The target was the dihydroorotate dehydrogenase electron transfer subunit from the TACK group.

Target sequence: MYKKGVLEEVEEINENVRLFKIKHEISADPGQYILIWAPGIGEAPFSISDLYEDVFELLIAKKGKVTGYLFERKPNDIIRFRGPYGRGFSIVKGRAMLIGGGYGAAPFPLLMRRLKEVGSRVDVFLGFKDRGSAIKLKILESMAEKIVITTEDGSMGVKGVITDVIPDSGYDLAYICGKERMAYEILRKIKIDAEVSLERIMRCGLGICGSCALNGFRVCVDGPVFRGKDLMISGEFGKFWRGMNGRKEPI

Starting nanobody (VHH), numbered sequentially along the chain: QVQLQESGGGLVQPGGSLRLSCAASGLTFSYHTMGWFRQAPGKEREFVAMITSDDDITDYADSVKGRFTISRDNGKNTVYLQMDSLKPEDTAVYYCAASKYDWPGVRDPELYSSWGQGTQVTVSS

Co-folded model of the target and the binder:
């Protein structure tokens, strides 16, 4: 059931975000996720950030007990996981717009590799609260044609939120990763076809328990990547999330 | 592989003018924000001016605003810095730089990945 990866390296990106390099051979599409098991604590989903040979990478923000457990791990520790699971991103040929909020840019390295393999142009738009929370990945600089950053306090890049700077047209597909409210606001603005990576509470990863439910979808198997059009017909998207018991709660 | 070559520096009297040029190769010039930075002896490298890639929006350090003008010619892969009303305080090595970060006010030198060798500007009394 659980696979065993060896933690090879942890790189500090900022005070709250780290890049984990884990040795285990996997095959994954950008946008797919794994579930990491923290013994005695629980499981949490993590998007695959990058992938090469027998190493995969995860970009992890410290947010709760499972990520706290992971932040205490040392090189050579065993990481227990299952997956990959879910539906990944489509790979458009043409102009791609990648829009990330916070650590939501996690799937972008692998996604950009696949986009560049088919000759696509990639522009990246990233939004953060401030300079200290900004995530700058060298791999994104190497593969992107253009990078735009916003911070809510204006300490880096353009002051404001990502919707203040993104074009509403001129791209073949938009790729949106981050908080659900941000994704909702972007989808209201743009006239570009879009795919959105959603984060919901996931327990089973097999579509059984219902904790990941959204408007008749099970994010763990039907997503986590959805077409923007499908999400916007939902009365639930951008407005509510589900707690550990499966009940709707306001965002 | 990316090369930025500055030219046009020299010795000038206070109140005089110089025009710096920076020719770029090995990059897609029209996709890059271009900037000018300077470094006086014993001081840190400081921002002078920048121009965005597609829409030619400019930004200037307060110390040069109204005196310096940045411009670009995408057909020649060249960025320019017209320096008027020069002061002794403008004496420095001037560096051309390129960045994939593209918004008005890209001032942080850490955001520029490509740099020229520099050209000396000396304003003497």

All structures and outcomes were computed predictions, and nothing was measured in the laboratory.

Step 1 introduced Tyr31Arg + Leu111Ala into the starting nanobody, the initial reference, and predicted affinity fell. Binder Tyr31, in CDR1, had rested against target Arg121 and Glu145, while Leu111, in CDR3, had grazed target Lys136. The variant could not be placed reliably on the target, and this step alone did not separate the two substitutions.

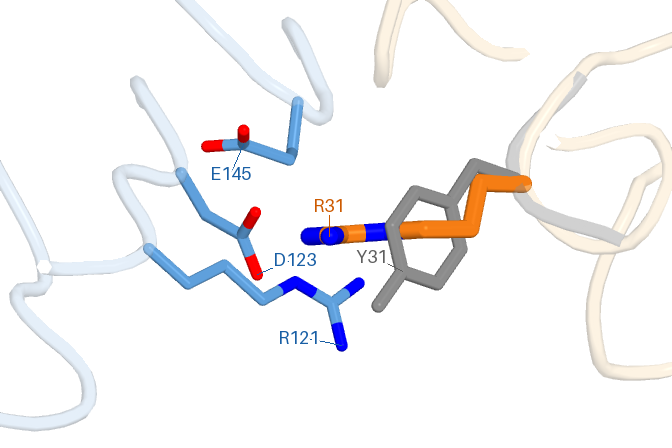
Tyr31Arg overlaid on the reference pose near target Arg121, Asp123 and Glu145, with the old side chain gray, the new one orange and target residues blue. Throughout, dashed lines are the polar contacts of just the one model drawn; the text follows the consensus of the predictions, so the two can differ.

In step 2, Asp55Arg + Asp56Gly + Trp103Phe gave a poorer predicted binder, with no dependable binding geometry. Neither CDR2 aspartate had made a consistent contact, whereas Trp103 in CDR3 had covered target Val148, Ile149, Gly157 and Val158. A smaller ring may have filled this nonpolar patch less well, although the CDR2 substitutions could also have contributed.

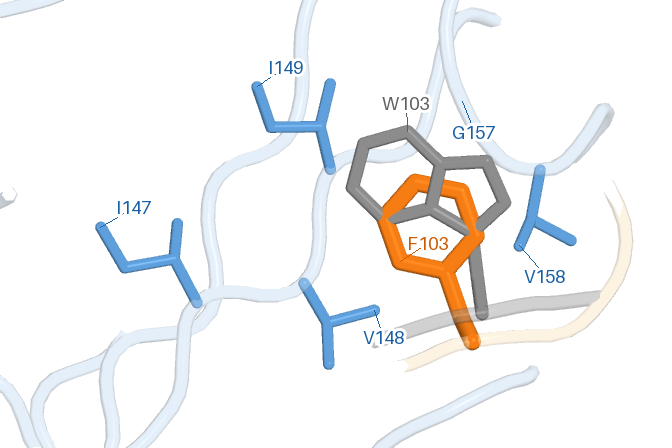
Trp103Phe beside target Ile147, Val148, Ile149, Gly157 and Val158.

Step 3, Trp103Glu + Asp108Ser in CDR3, was predicted to be damaging and left the complex poorly defined. Glutamate put a charge where the indole had met nonpolar surface, and serine could not reproduce the salt bridge from binder Asp108 to target Arg131. Either loss could have accounted for the result. The starting design remained the reference.

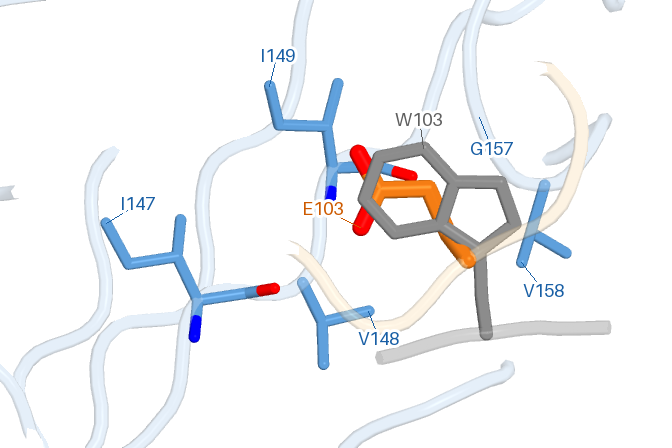
Trp103Glu beside target Ile147, Val148, Ile149, Gly157 and Val158.

Step 4 made Tyr31Arg alone, and predicted affinity rose. Tyrosine's packing against target Arg121 and Glu145 gave way to a salt bridge with target Asp123, which apparently outweighed the nearby positive charges of target Arg95 and Lys146. This variant became the reference. Because it differed from the step 1 variant only at position 111, the comparison implicated Leu111Ala in that earlier loss.

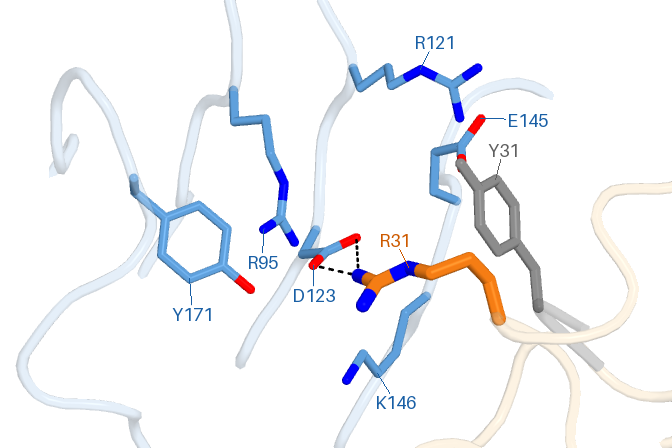
Tyr31Arg among target Arg95, Arg121, Asp123, Glu145, Lys146 and Tyr171.

With Pro104Ile in step 5, predicted affinity fell sharply. Pro104 in CDR3 had held no persistent contact with the target, so lost contacts did not explain why the variant lacked a reliable placement. Proline restricts the backbone and may have held the loop in a shape that presented the neighbouring Trp103.

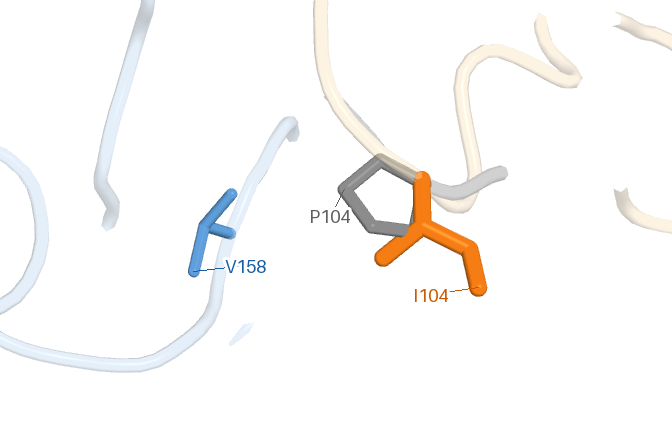
Pro104Ile near target Val158.

Step 6 combined Asp102Trp + Glu110Asp + Leu111Phe in CDR3 and produced a far better predicted binder. Position 102 gave up a salt bridge to target Lys146 but kept its packing there and its backbone hydrogen bond to target Ile147, while the indole also reached target Val148 and Val158. Asp110 formed a backbone hydrogen bond with target Lys136, where Glu110 had lacked a stable partner. Phe111 lay against target Lys136 and Met156, replacing leucine's marginal contact, and binder Arg31 gained packing against target Lys146.

Greater burial of nonpolar surface by the two aromatic side chains was a plausible explanation, but no substitution was tested separately. All three were carried into the new reference.

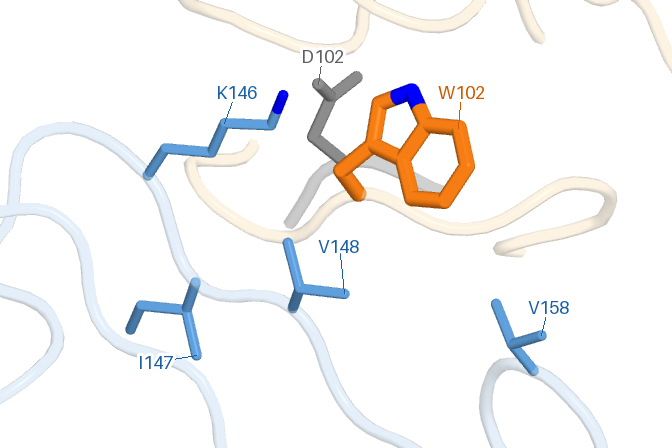
Asp102Trp with target Lys146, Ile147, Val148 and Val158.

Asp110Tyr, in step 7, lowered predicted affinity and was not kept. The tyrosine leaned against target Lys136, but the backbone hydrogen bond to that residue disappeared. The polar interaction seemed to be worth more here than added aromatic bulk.

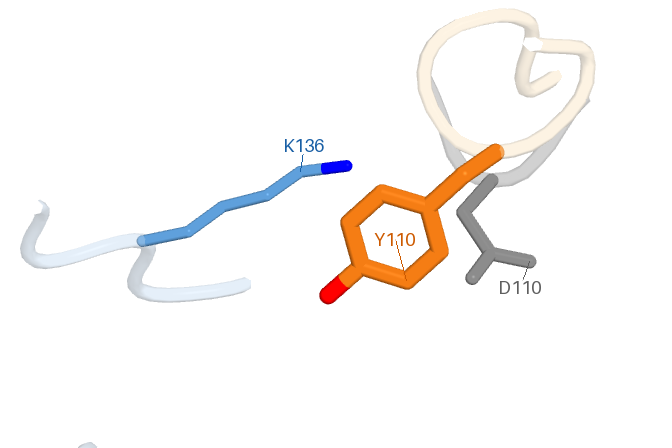
Asp110Tyr next to target Lys136.

Step 8, Tyr101Arg + Asp110Glu + Phe111Ile, was predicted to be severely damaging, and no trustworthy complex emerged. In the reference, Tyr101 of CDR3 had hydrogen-bonded to target Glu141 and nestled against Glu141, Ile147 and Ile149. The other substitutions altered two binder residues that met target Lys136 and removed the ring beside target Met156. Any of the three could have contributed.

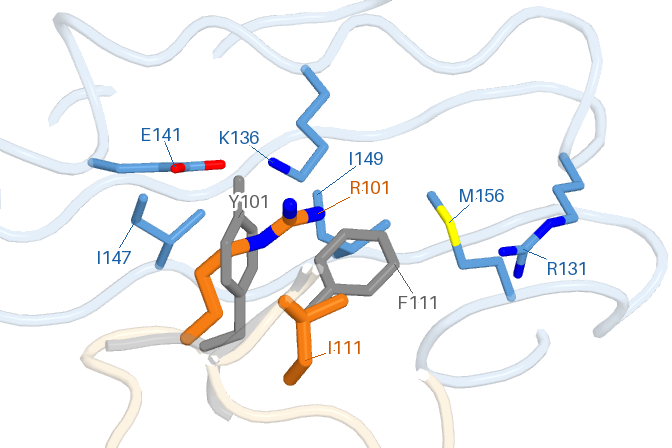
Tyr101Arg and Phe111Ile overlaid on the reference pose, with target Arg131, Lys136, Glu141, Ile147, Ile149 and Met156.

In step 9, Ile57Ser + Ser113Tyr made a much poorer predicted binder. Neither position 57 in CDR2 nor position 113 in CDR3 engaged the target consistently, before or after. Binder Trp102 lost its contact with target Val158, which hinted at an indirect shift of the loop, but the contacts did not account for so large a loss.

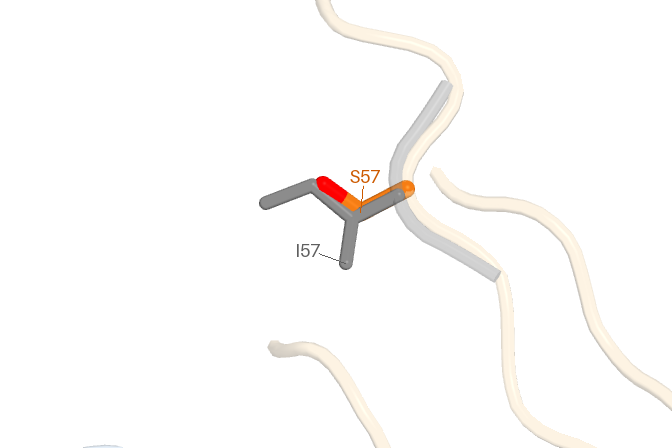
Ile57Ser, with no target residue close enough to be drawn.

Step 10 tested Asp108Glu, which was predicted to be tolerated, with essentially no change. The longer acidic side chain preserved the salt bridge to target Arg131, suggesting that either length could serve. Binder Arg31 also no longer sat near the like charge of target Arg121, without evident benefit. The reference kept Asp108.

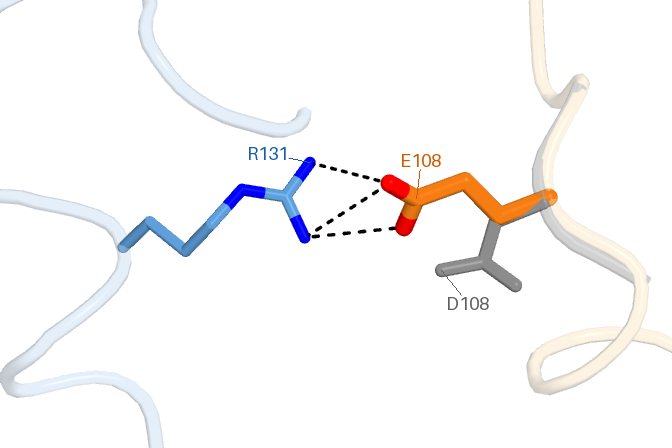
Asp108Glu opposite target Arg131.

Predicted affinity fell steeply with Tyr101Arg alone in step 11, and the binding geometry became uncertain. Arginine might in principle have paired with target Glu141, but a flexible, charged side chain was probably a poor substitute for a ring lying against target Ile147 and Ile149. This substitution was enough to produce a loss like that of step 8, though it did not show the other two to be harmless.

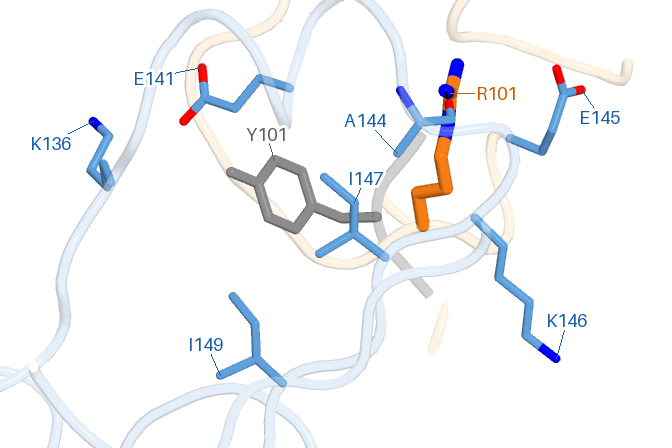
Tyr101Arg among target Lys136, Glu141, Ala144, Glu145, Lys146, Ile147 and Ile149.

Step 12, Asp54Ser in CDR2, was predicted to be highly damaging. Asp54 had formed a salt bridge with target Lys146, whereas serine found no lasting partner. Binder Arg31 also lost its packing against that lysine, along with their close approach of like charges. The aspartate may both have attracted Lys146 and made its position beside the arginine acceptable.

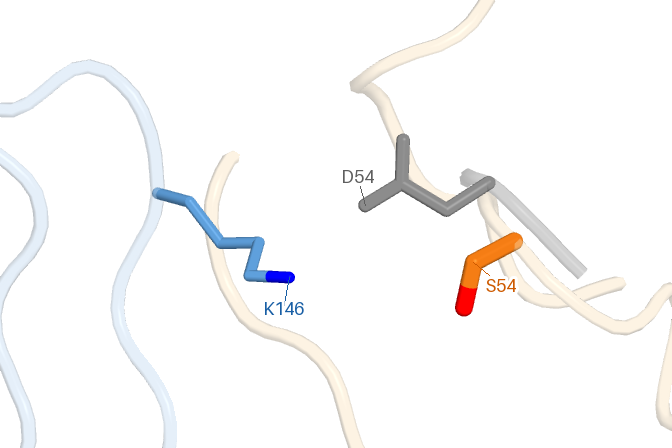
Asp54Ser near target Lys146.

Trp103Asp + Phe111Glu, in step 13, yielded a far poorer predicted binder that could not be positioned with confidence. In the reference, Trp103 had lain over target Ile149, Met156 and Gly157, and Phe111 against target Lys136 and Met156. Carboxylates are costly to bury and probably suited this largely nonpolar surface badly, even with a lysine nearby. Their separate effects were not resolved.

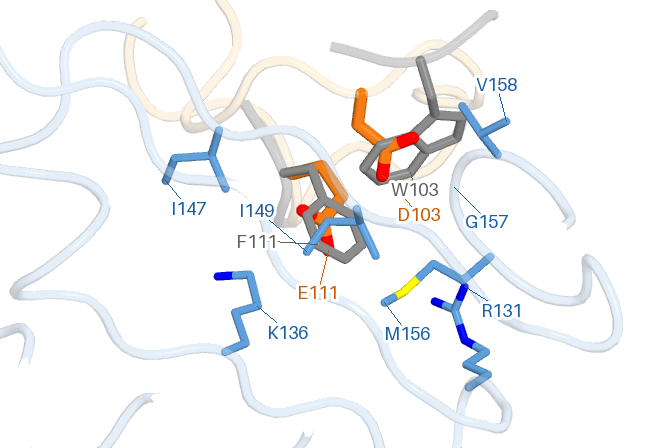
Trp103Asp and Phe111Glu overlaid on the reference pose, with target Arg131, Lys136, Ile147, Ile149, Met156, Gly157 and Val158.

Step 14 made Ser113Tyr alone and left predicted affinity about level, so the reference stood. Neither side chain made a regular contact with the target. The comparison pointed to Ile57Ser, alone or in combination with Tyr113, as the source of the loss in step 9, perhaps through an effect on the nanobody's own structure.

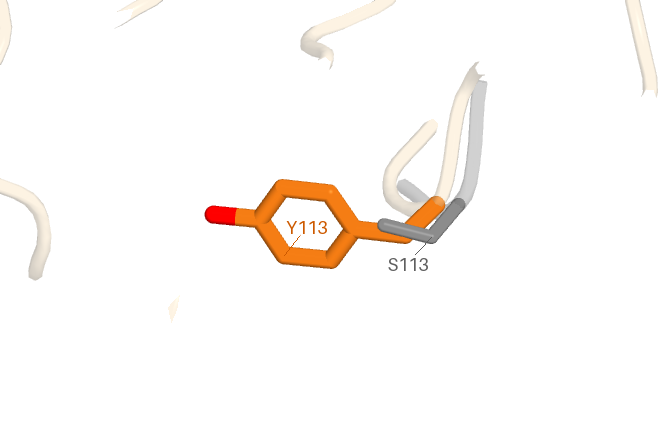
Ser113Tyr, with no target residue near enough to be shown.

In step 15, Arg31Pro + Phe111Gln caused a large fall in predicted affinity, with no well-defined complex. In the reference, Arg31 had formed salt bridges with target Asp123 and Glu145 and lain along Lys146. Proline removed that charge and may have distorted CDR1, while glutamine replaced the ring against target Lys136 and Met156 with a polar group. The loss could not be assigned to either alone.

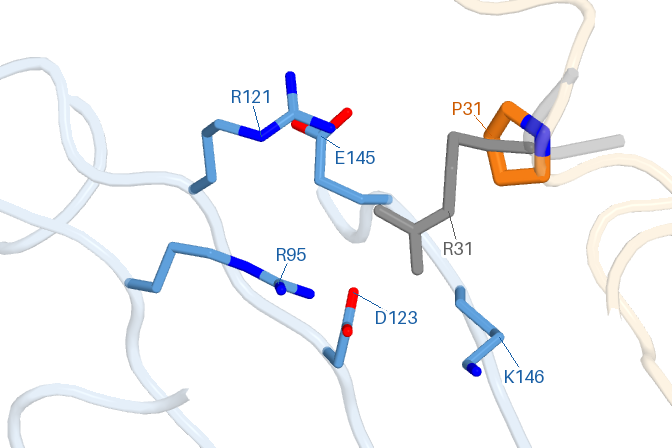
Arg31Pro among target Arg95, Arg121, Asp123, Glu145 and Lys146.

Step 16, Arg31Met + Trp102Met + Pro104Leu, was predicted to be strongly damaging, and the variant's placement was unreliable. Methionine could neither keep the salt bridges of Arg31 nor offer the broad face that Trp102 had presented to target Lys146, Val148 and Val158. Pro104 had only brushed target Val158, but step 5 suggested that its removal could also have mattered.

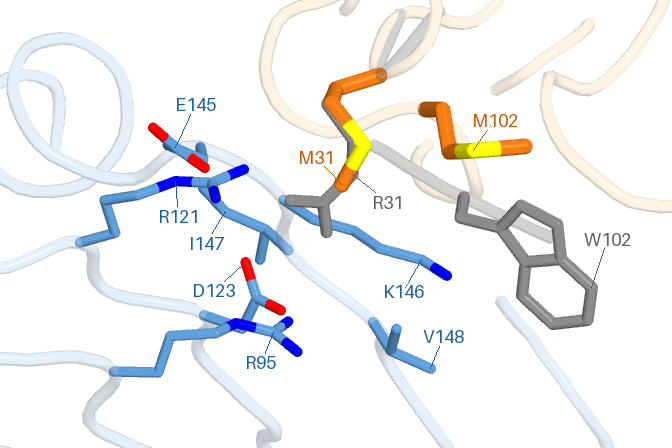
Trp102Met and Arg31Met overlaid on the reference pose, with target Arg95, Arg121, Asp123, Glu145, Lys146, Ile147 and Val148.

Step 17 paired Asp108Glu + Ser113Tyr, and predicted affinity rose. Glu108 retained the salt bridge to target Arg131, and Tyr113, like the serine before it, had no consistent target partner. Each substitution had been neutral alone, and the contacts did not explain their joint advantage. Both were carried forward.

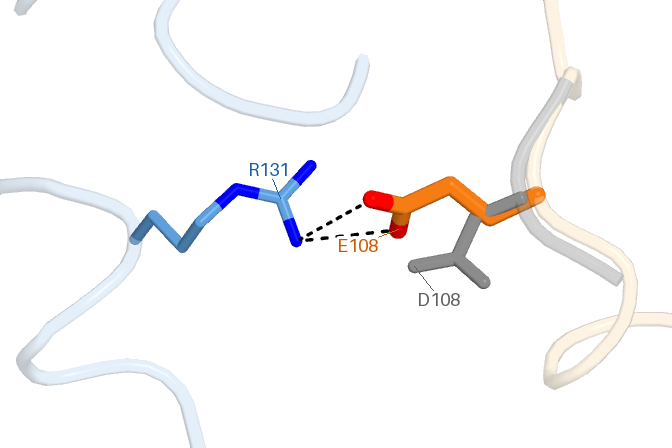
Asp108Glu beside target Arg131.

The best design overall carried Tyr31Arg + Asp102Trp + Asp108Glu + Glu110Asp + Leu111Phe + Ser113Tyr. It was a far better predicted binder than the starting nanobody, and its interface was modelled with confidence.

Final sequence: QVQLQESGGGLVQPGGSLRLSCAASGLTFSRHTMGWFRQAPGKEREFVAMITSDDDITDYADSVKGRFTISRDNGKNTVYLQMDSLKPEDTAVYYCAASKYWWPGVREPDFYYSWGQGTQVTVSS

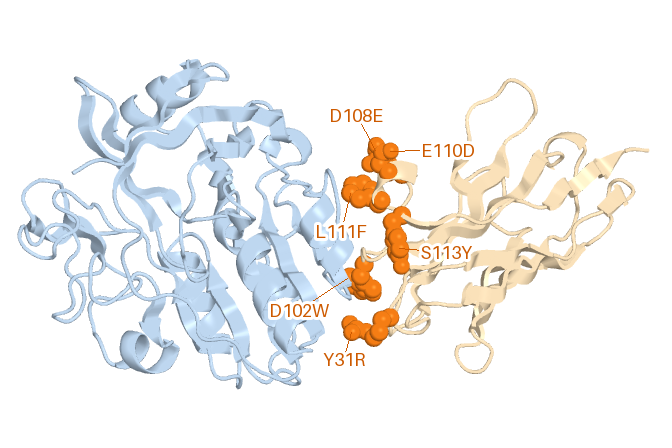
The whole final complex, with the target pale blue, the binder pale orange and side chains that differ from the start as orange spheres.

Taken together, the predictions favored an aromatic CDR3 paired with the target strand running from Lys146 to Ile149. Binder Lys100, which was never varied, and Trp102 made backbone hydrogen bonds to target Ile147. Tyr101 supplied a ring against target Ile147 and Ile149 and a hydrogen bond to Glu141. Trp102, Trp103 and Phe111 covered the nonpolar surface around target Val148, Ile149 and Met156 to Val158, although the evidence for these three rings came from combined substitutions.

Around this core, the predictions favored complementary polar groups: arginine at binder position 31 for target Asp123 and Glu145, aspartate at 54 for Lys146, an acid at 108 for Arg131, and aspartate at 110 beside Lys136. Glutamate at 108 helped only together with Tyr113. They disfavored replacing the interface aromatics with charged side chains, removing the charge at 54, placing tyrosine at 110 and shrinking position 111 to alanine. They also favored keeping Pro104 and probably Ile57, even though these residues made little or no contact with the target.